MntR is a bacterial transcriptional regulator that responds to manganese. The site addressed here was a largely helical surface, where aromatic and aliphatic side chains lay among charged residues and short loops. All structures and binding effects described below were computed, not measured.

Target sequence: MPESESREMYLKSIYEIADGEEPVAVSLLAKRMGISPVSAAEMVKRLEAGKLIIHTPYKGVVLTDTGRHRALIVVRRQRLWERFLADSLDIPWSQVYDISCRLEHATDAAVTEALAVFLKNPTICPHGHPIPDANGNLEIPPAFPLNEISCEVEVEIIRIDQPELILCEYLEERGLLPGTRLKVVDEAPYNGPFSVEIAGKEITLGREISGRILVHPIK

Starting minibinder, 64 residues: MTIEELQRALIDILSDVAPEGRLSERQLDALGRFFDFARRVSSAPSALAAARLYGEIAAEVRRQ

Modelled complex:
Amino acid sequence: MPESESREMYLKSIYEIADGEEPVAVSLLAKRMGISPVSAAEMVKRLEAGKLIIHTPYKGVVLTDTGRHRALIVVRRQRLWERFLADSLDIPWSQVYDISCRLEHATDAAVTEALAVFLKNPTICPHGHPIPDANGNLEIPPAFPLNEISCEVEVEIIRIDQPELILCEYLEERGLLPGTRLKVVDEAPYNGPFSVEIAGKEITLGREISGRILVHPIK
Amino acid sequence: MTIEELQRALIDILSDVAPEGRLSERQLDALGRFFDFARRVSSAPSALAAARLYGEIAAEVRRQ
């Protein structure tokens, strides 16, 4: 893997894991990328030397403005490929994220912008995430994990966090897609199951899965 | 990676996930149209020529 492509993968992964301003633990980064802690630590040193991250020992890494900008350029490539795969090539909703991740590093700026024009400048990916503009600017609409929503609150699914194949196949089979309206009907104690109602049918979800479904209250 | 290499890689990936191991006529047409445009933009001799090509493609897309 080329060195620049490897850096792009790390920056995008840090961006995707980050929750607001909280540092991303290097161990979590390694786990999510499926790499050794030693490899992750070595790349973190290189990224910090390149002023793309700030590393605070025992807390983790935070993207600098430059690092965030580069991450968002990669995110733009990936989300534009998702749109192309879904809209132009009829690839199933559940499959487009994984395929697009294989293409994101092969794409330069000229091809990326050609893709945007070809698609009529889309602003949202198939999984509900906004597509950064050509300058790396991004406005994220508010949405909250489903597992933080109180019972009897009606919500709309806005986006799916980390929409990899296994998760999206599970969600698609149950009709849990962006734009779907549902109501929370039960939450078991002690990190127990979380239940929702869609069109009169009750669906039970684990807390990890319900945490990846980002929603907004209706009203 | 060249545009030709990117187009080949995408065709290979899609063939691997396709139910019958081959792409439909619609998929081949969409790939052809996009990659023909991408090649023209990547080969443009100047920023002005590239901007003109983007305008031509935007007009074509609006007509569809």
């Amino acid at each position: 893997m080329p060195e620049s492509e490897s850096r792009e993968m790390y920056l995008k992964s840090i961006y995707e894991i980050a929750d607001g301003e909280e540092p991303v633990a290097v161990s979590l980064l390694a786990k999510r990328m499926g790499i050794s802690p030693v490899s992750a630590a070595e790349m973190v040193k290189r990224l910090e030397a390149g002023k793309l991250i700030i590393h605070t020992p025992y807390k983790g890494v935070v993207l600098t403005d430059t690092g965030r900008h580069r991450a968002l350029i990669v995110v733009r490539r990936q989300r534009l490929w998702e749109r192309f795969l879904a809209d132009s090539l009829d690839i199933p909703w559940s499959q487009v994220y994984d395929i697009s991740c294989r293409l994101e590093h092969a794409t330069d700026a000229a091809v990326t912008e050609a893709l945007a024009v070809f698609l009529k400048n889309p602003t949202i990916c198939p999984h509900g995430h906004p597509i950064p503009d050509a300058n790396g600017n991004l406005e994220i609409p508010p949405a909250f994990p489903l597992n933080e929503i109180s019972c009897e609150v009606e919500v709309e699914i806005i986006r799916i966090d980390q929409p990899e194949l296994i998760l999206c196949e599970y969600l698609e089979e149950r009709g849990l897609l962006p734009g779907t309206r549902l109501k929370v009907v039960d939450e078991a104690p002690y990190n127990g199951p979380f239940s929702v109602e869609i069109a009169g049918k009750e669906i039970t979800l684990g807390r990890e899965i319900s945490g990846r479904i980002l929603v907004h209250p209706i009203k | 990676m060249t545009i030709e290499e990117l187009q080949r890689a995408l065709i290979d990936i899609l063939s691997d996930v396709a139910p019958e191991g081959r792409l439909s006529e619609r998929q081949l047409d969409a790939l052809g149209r996009f990659f023909d445009f991408a090649r023209r933009v990547s080969s443009a001799p100047s920023a002005l020529a590239a901007a003109r090509l983007y305008g031509e493609i935007a007009a074509e897309v609006r007509r569809q």

The first design combined L6S and L14V in the binder's first helix. L6 had grazed target residues including A106 and V111, while L14 rested against the target's L89 and I91. In the predictions, the pair appeared to have no effect on binding. S6 hydrogen-bonded to the target backbone at A106, perhaps offsetting the looser fit of the shorter V14. The starting design was kept.

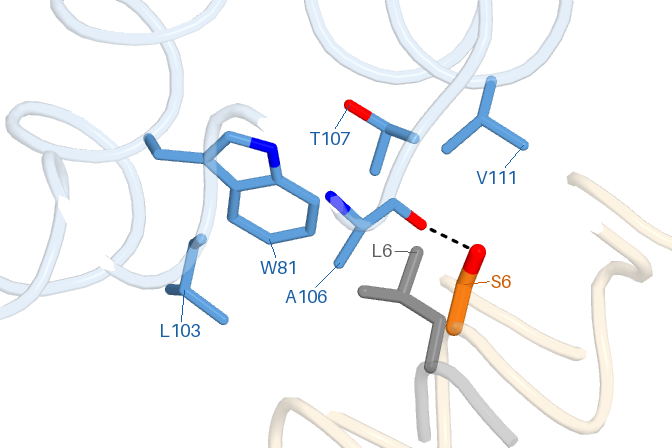
L6S, with the old side chain in gray, the new in orange, and target residues W81, L103, A106, T107 and V111 in blue. The close-ups each come from a single predicted structure, whose polar contacts are dashed; the description keeps to bonds found in a majority of the models.

Y54W, in the third helix, replaced a tyrosine that hydrogen-bonded to the target's A110 backbone and lay against E113, A114 and V117. By the model's reckoning, the variant was about as good a binder as the start. Tryptophan retained only the E113 contact, suggesting that the tyrosine's hydrogen bond was dispensable.

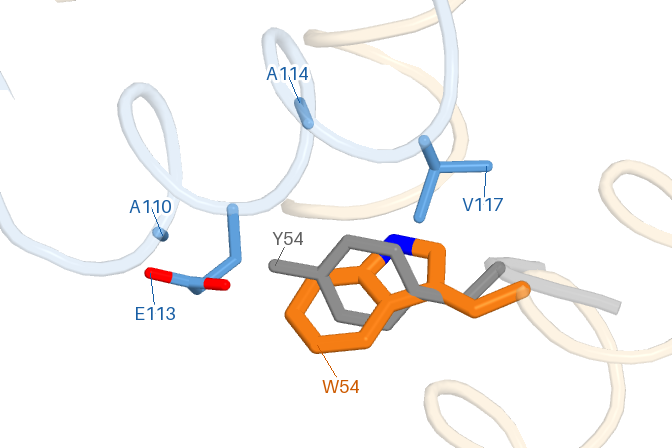
Y54W beside target residues A110, E113, A114 and V117.

L10M altered a first-helix leucine seated on the target's W81 and L103. Predicted binding was on a par with the start. Methionine kept both partners and also reached F84, so a flexible hydrophobic chain seemed to serve equally well.

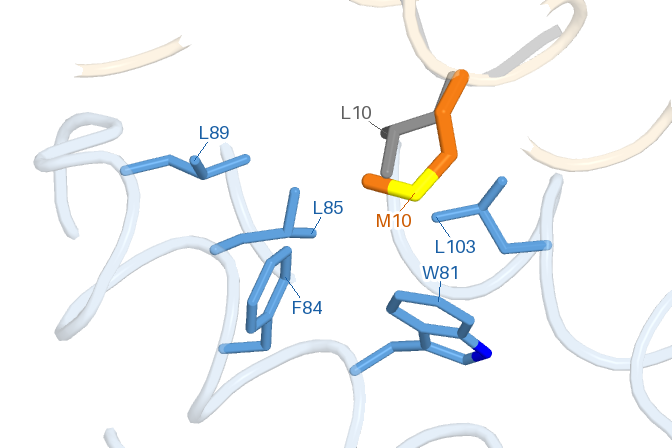
L10M among target residues W81, F84 and L103.

The next design paired Y54W with Q27W in the second helix, where the glutamine had touched the target's L89 and hydrogen-bonded to its backbone. The pair was predicted to impair binding severely. W27 kept that bond and reached the target's I91, but binder residues L14 and L31 lost their packing against I91 and L89, respectively. Since Y54W alone was neutral, the bulky W27 was the likelier cause.

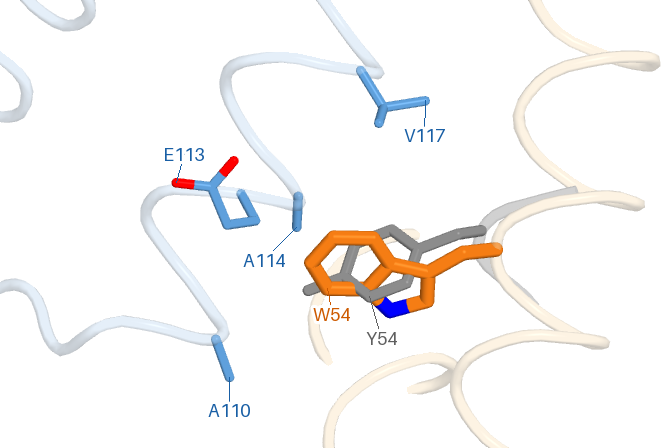
Y54W in the double variant, near target residues A110, E113, A114 and V117.

F34N and I57R were tried together. F34, in the second helix, occupied a patch formed by the target's F84, V111, A114, L115 and F118, and I57, in the third, met V117. The modelled variant was a far weaker binder than the start and could not be placed reliably on the target. Polar groups probably suited this hydrophobic surface poorly, though neither change was isolated.

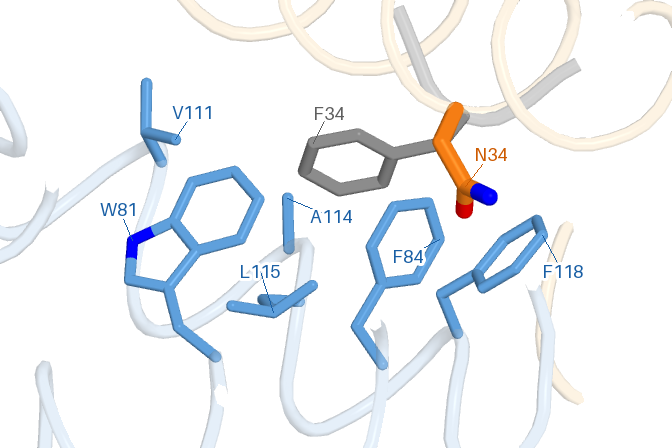
F34N laid onto the earlier design's pose, amid target residues F84, V111, A114, L115 and F118.

Q27L changed only the glutamine facing the target's L89. The variant was computed to be a much worse binder than the start. Leucine still touched L89 but lost the backbone hydrogen bond, and the salt bridge from binder R26 to target D90 disappeared. Because W27 had kept the hydrogen bond and still fared badly, glutamine's polarity and shape may have mattered beyond that bond.

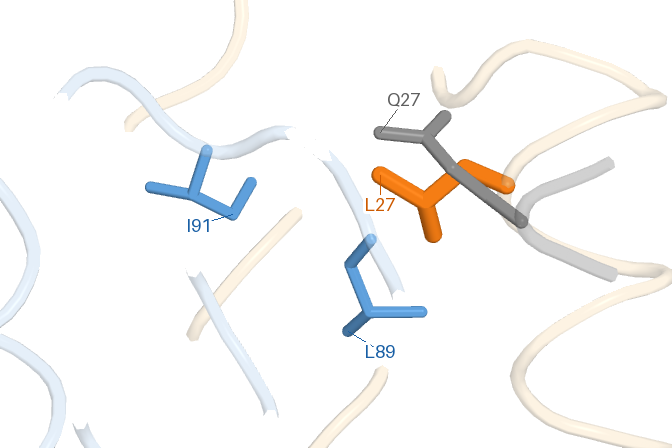
Q27L next to target residues L89 and I91.

I3L and I57F replaced a first-helix isoleucine that brushed the target's V111 and the third-helix one resting on V117. The changes appeared to leave predicted binding unaltered. L3 settled against V111 and F57 added the target's F118, but the extra packing brought no evident benefit.

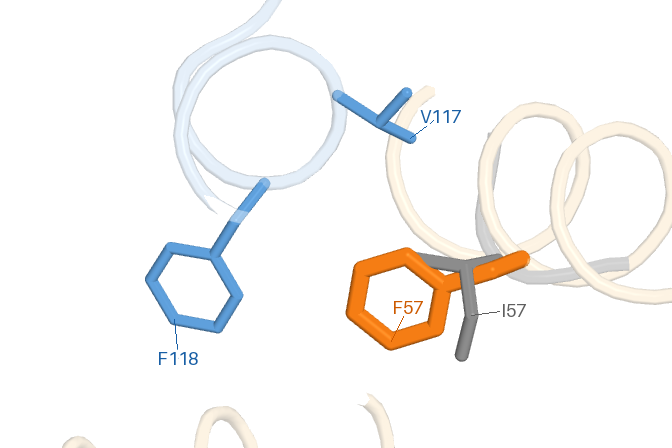
I57F alongside target residues V117 and F118.

A30S added a hydroxyl to a second-helix residue lying against the target's S88. The model rated this variant about level with the start. Serine kept the contact and hydrogen-bonded to the S88 backbone, a gain possibly cancelled by the cost of stripping water from the hydroxyl.

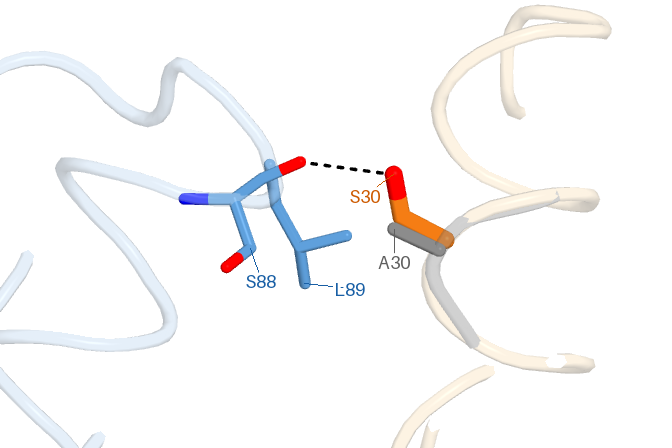
A30S near target residues S88 and L89.

I13E was combined with V41T. I13, in the first helix, contacted the target's I99 and R102, while V41, in the second, only skimmed A110. The variant was expected to bind about as well as the start. E13 gave up I99 but formed a salt bridge with R102, plausibly an even trade, and T41 lightly touched the target's A114.

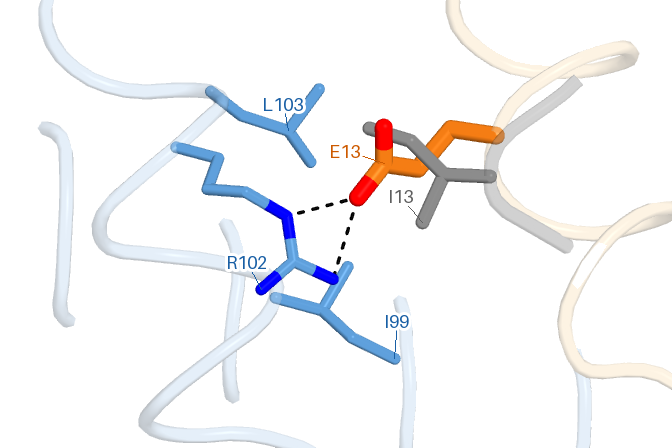
I13E facing target residues I99, R102 and L103.

L31M and F34I both lay in the second helix, where L31 met the target's F84 and L89 and F34 filled the hydrophobic patch. Together they had no apparent effect on computed binding. M31 retained L89, and I34 kept the phenylalanine's partners except V111. An aromatic ring therefore seemed unnecessary at position 34, at least alongside M31.

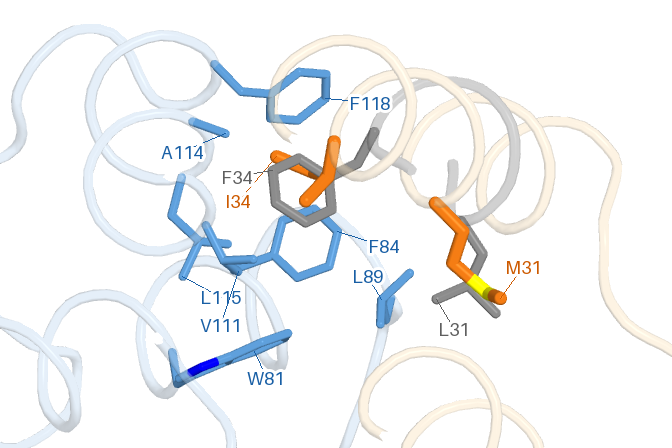
F34I and L31M with target residues F84, L89, V111, A114, L115 and F118.

Q27F and F34L again replaced the glutamine bonded to the target's L89 and the phenylalanine in the patch. By the model's reckoning, this was a far weaker binder than the start, and no dependable bound arrangement emerged. The earlier results at both positions pointed toward Q27F, although F34L could have contributed.

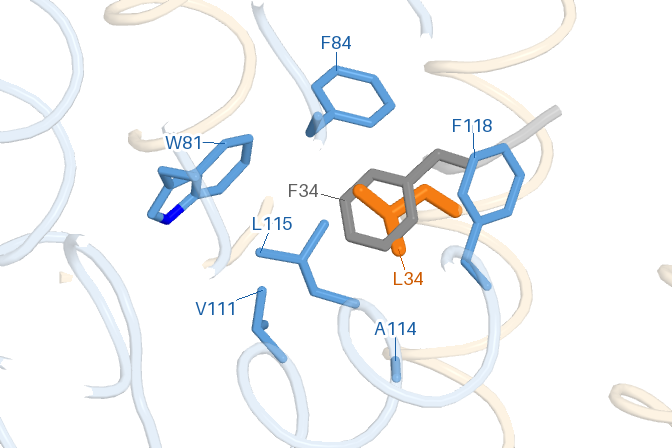
F34L with target residues F84, V111, A114, L115 and F118.

L10V and I13V shortened first-helix side chains, the former touching the target's W81 and L103 and the latter I99 and R102. The variant was predicted to match the start. V10 kept its partners and V13 exchanged I99 for L103, suggesting that this surface accepted somewhat smaller hydrophobic residues.

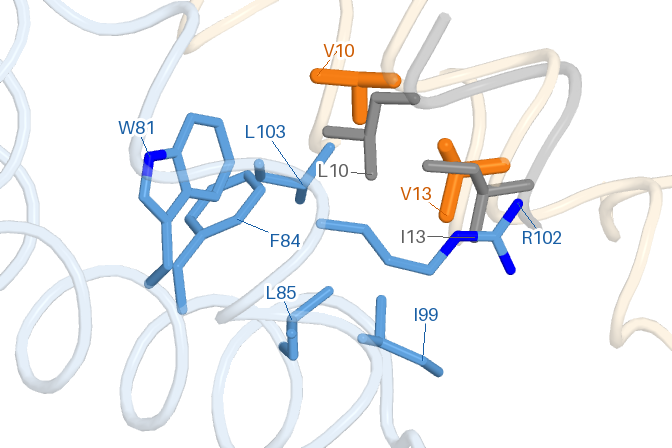
I13V and L10V against target residues W81, I99, R102 and L103.

S42A, at a loop serine just within reach of the target's A110 and V111, accompanied another use of Y54W at the tyrosine bonded to A110. Modelled binding appeared unchanged. A42 made no lasting contact, while W54 lay against the target's E113, A114 and V117. Neither original hydroxyl seemed essential.

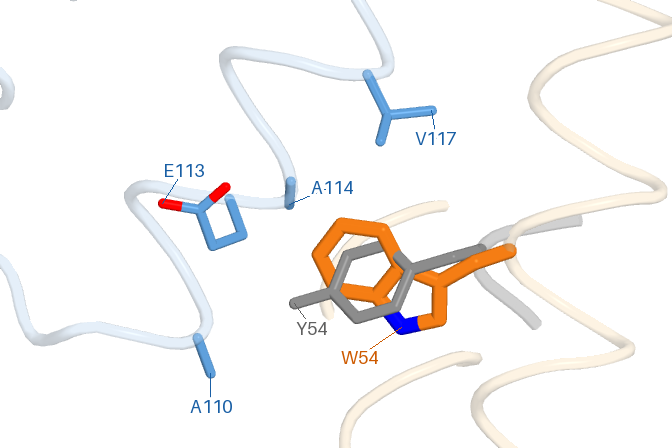
Y54W in the design carrying S42A, beside target residues A110, E113, A114 and V117.

L14Y and F34E replaced the leucine on the target's L89 and I91 and the phenylalanine in the patch. The model judged the variant a much weaker binder than the start and gave it no trustworthy placement. Burying a carboxylate among nonpolar residues was probably costly, though the larger Y14 may also have interfered. The starting sequence remained the best design so far.

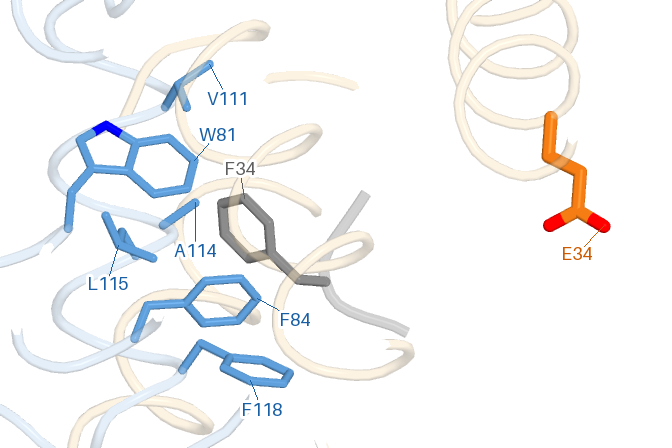
F34E superimposed on the earlier design's pose, among target residues F84, V111, A114, L115 and F118.

L6Q and A9R were made in the first helix, where L6 only grazed the target and A9 had no steady contact. The variant was predicted to be a better binder and became the best design so far. Q6 lay against the target's T107, D108 and V111, hydrogen-bonding to both the side chain and backbone of D108. R9 formed a salt bridge with the target's E5, bonded to the H105 backbone and touched A106. Long polar side chains apparently suited this polar edge of the site, although their separate contributions were unknown.

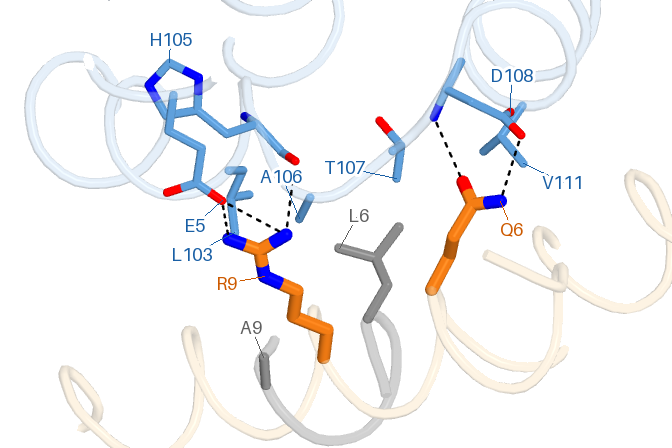
L6Q and A9R with target residues E5, H105, A106, T107, D108 and V111.

L14S and F37Y were added to that design, in which L14 touched the target's L103 and the second-helix F37 touched A114 and F118. The pair appeared to impair predicted binding greatly and was not retained. Y37 kept its partners, but S14 lost steady contact, the binder shifted, and Q6 lost its bonds to the target's D108. Removal of a hydrophobic anchor at position 14 was the likelier cause, but was not tested alone.

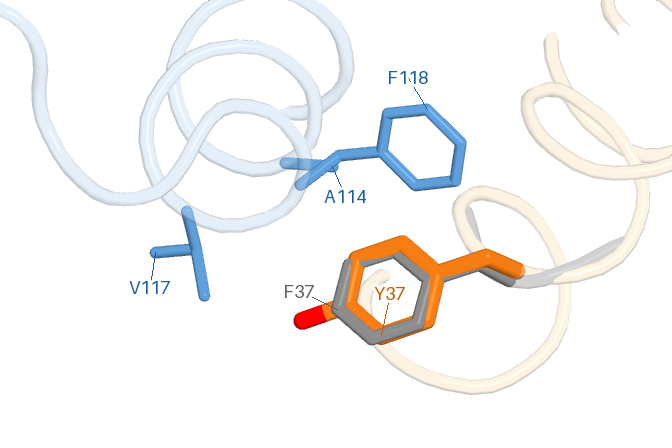
F37Y beside target residues A114, V117 and F118.

V41T was then made by itself on the design carrying Q6 and R9, where V41 had no steady target contact. By the model's reckoning, the variant was a stronger binder than the best design so far, and it took that place. T41 also made no steady contact, but the binder shifted, bringing its L14, V17 and A30 against the target's W81, L85 and S88, respectively, while Q6 lost its bonds to D108. The effect was presumably indirect and dependent on context, since V41T with I13E had been neutral.

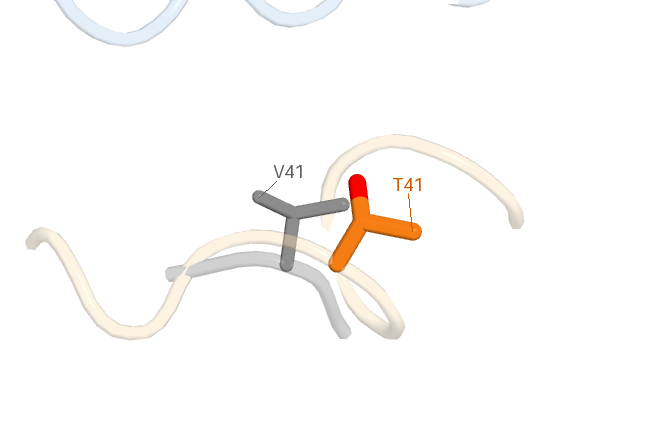
V41T, with no target residue close enough to be drawn.

I13D replaced an isoleucine that now rested on the target's R102 and L103. The variant was a worse binder in the predictions than the best design so far and was set aside. D13 barely reached the target, and the binder shifted again, restoring the Q6 bonds but losing the packing gained with V41T. Aspartate may have lacked both the hydrophobicity of valine and the reach of glutamate, each tolerated earlier in paired changes to the starting design.

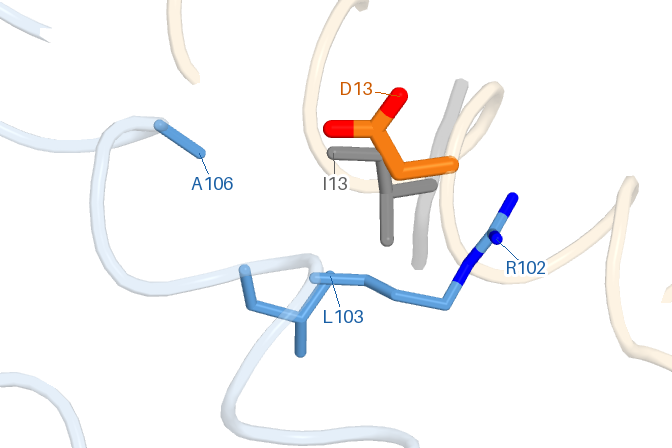
I13D near target residues R102, L103 and A106.

The best design overall carried L6Q, A9R and V41T, and was predicted to bind far better than the start, with a confidently modelled interface.

Final sequence: MTIEEQQRRLIDILSDVAPEGRLSERQLDALGRFFDFARRTSSAPSALAAARLYGEIAAEVRRQ

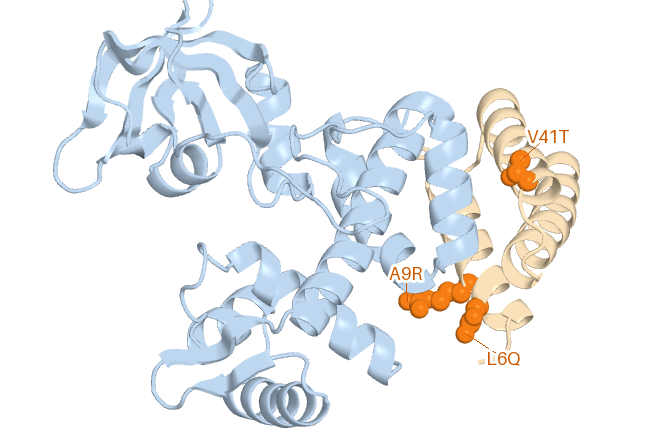
The final complex, with the target in pale blue, the binder in pale orange and the side chains changed by L6Q, A9R and V41T as orange spheres.

Taken together, the predictions favored a hydrophobic binding face bordered by polar contacts. Binder residues L10, I13, L14 and V17 covered the target surface around W81, L85, I99 and L103, while L31, F34 and F37 covered that around F84, L89 and F118. Several of these positions accepted other nonpolar side chains without gain. At the border, the favored design had arginines at binder positions 9 and 26, opposite the target's E5 and D90, and glutamine at 27 against the L89 backbone. It also had glutamine at 6 and threonine at 41, although neither held a steady contact in the final complex. The predictions argued against hydrophobic replacements at 27, aspartate at 13 and, on the evidence of paired changes only, polar or charged residues at 14 and 34.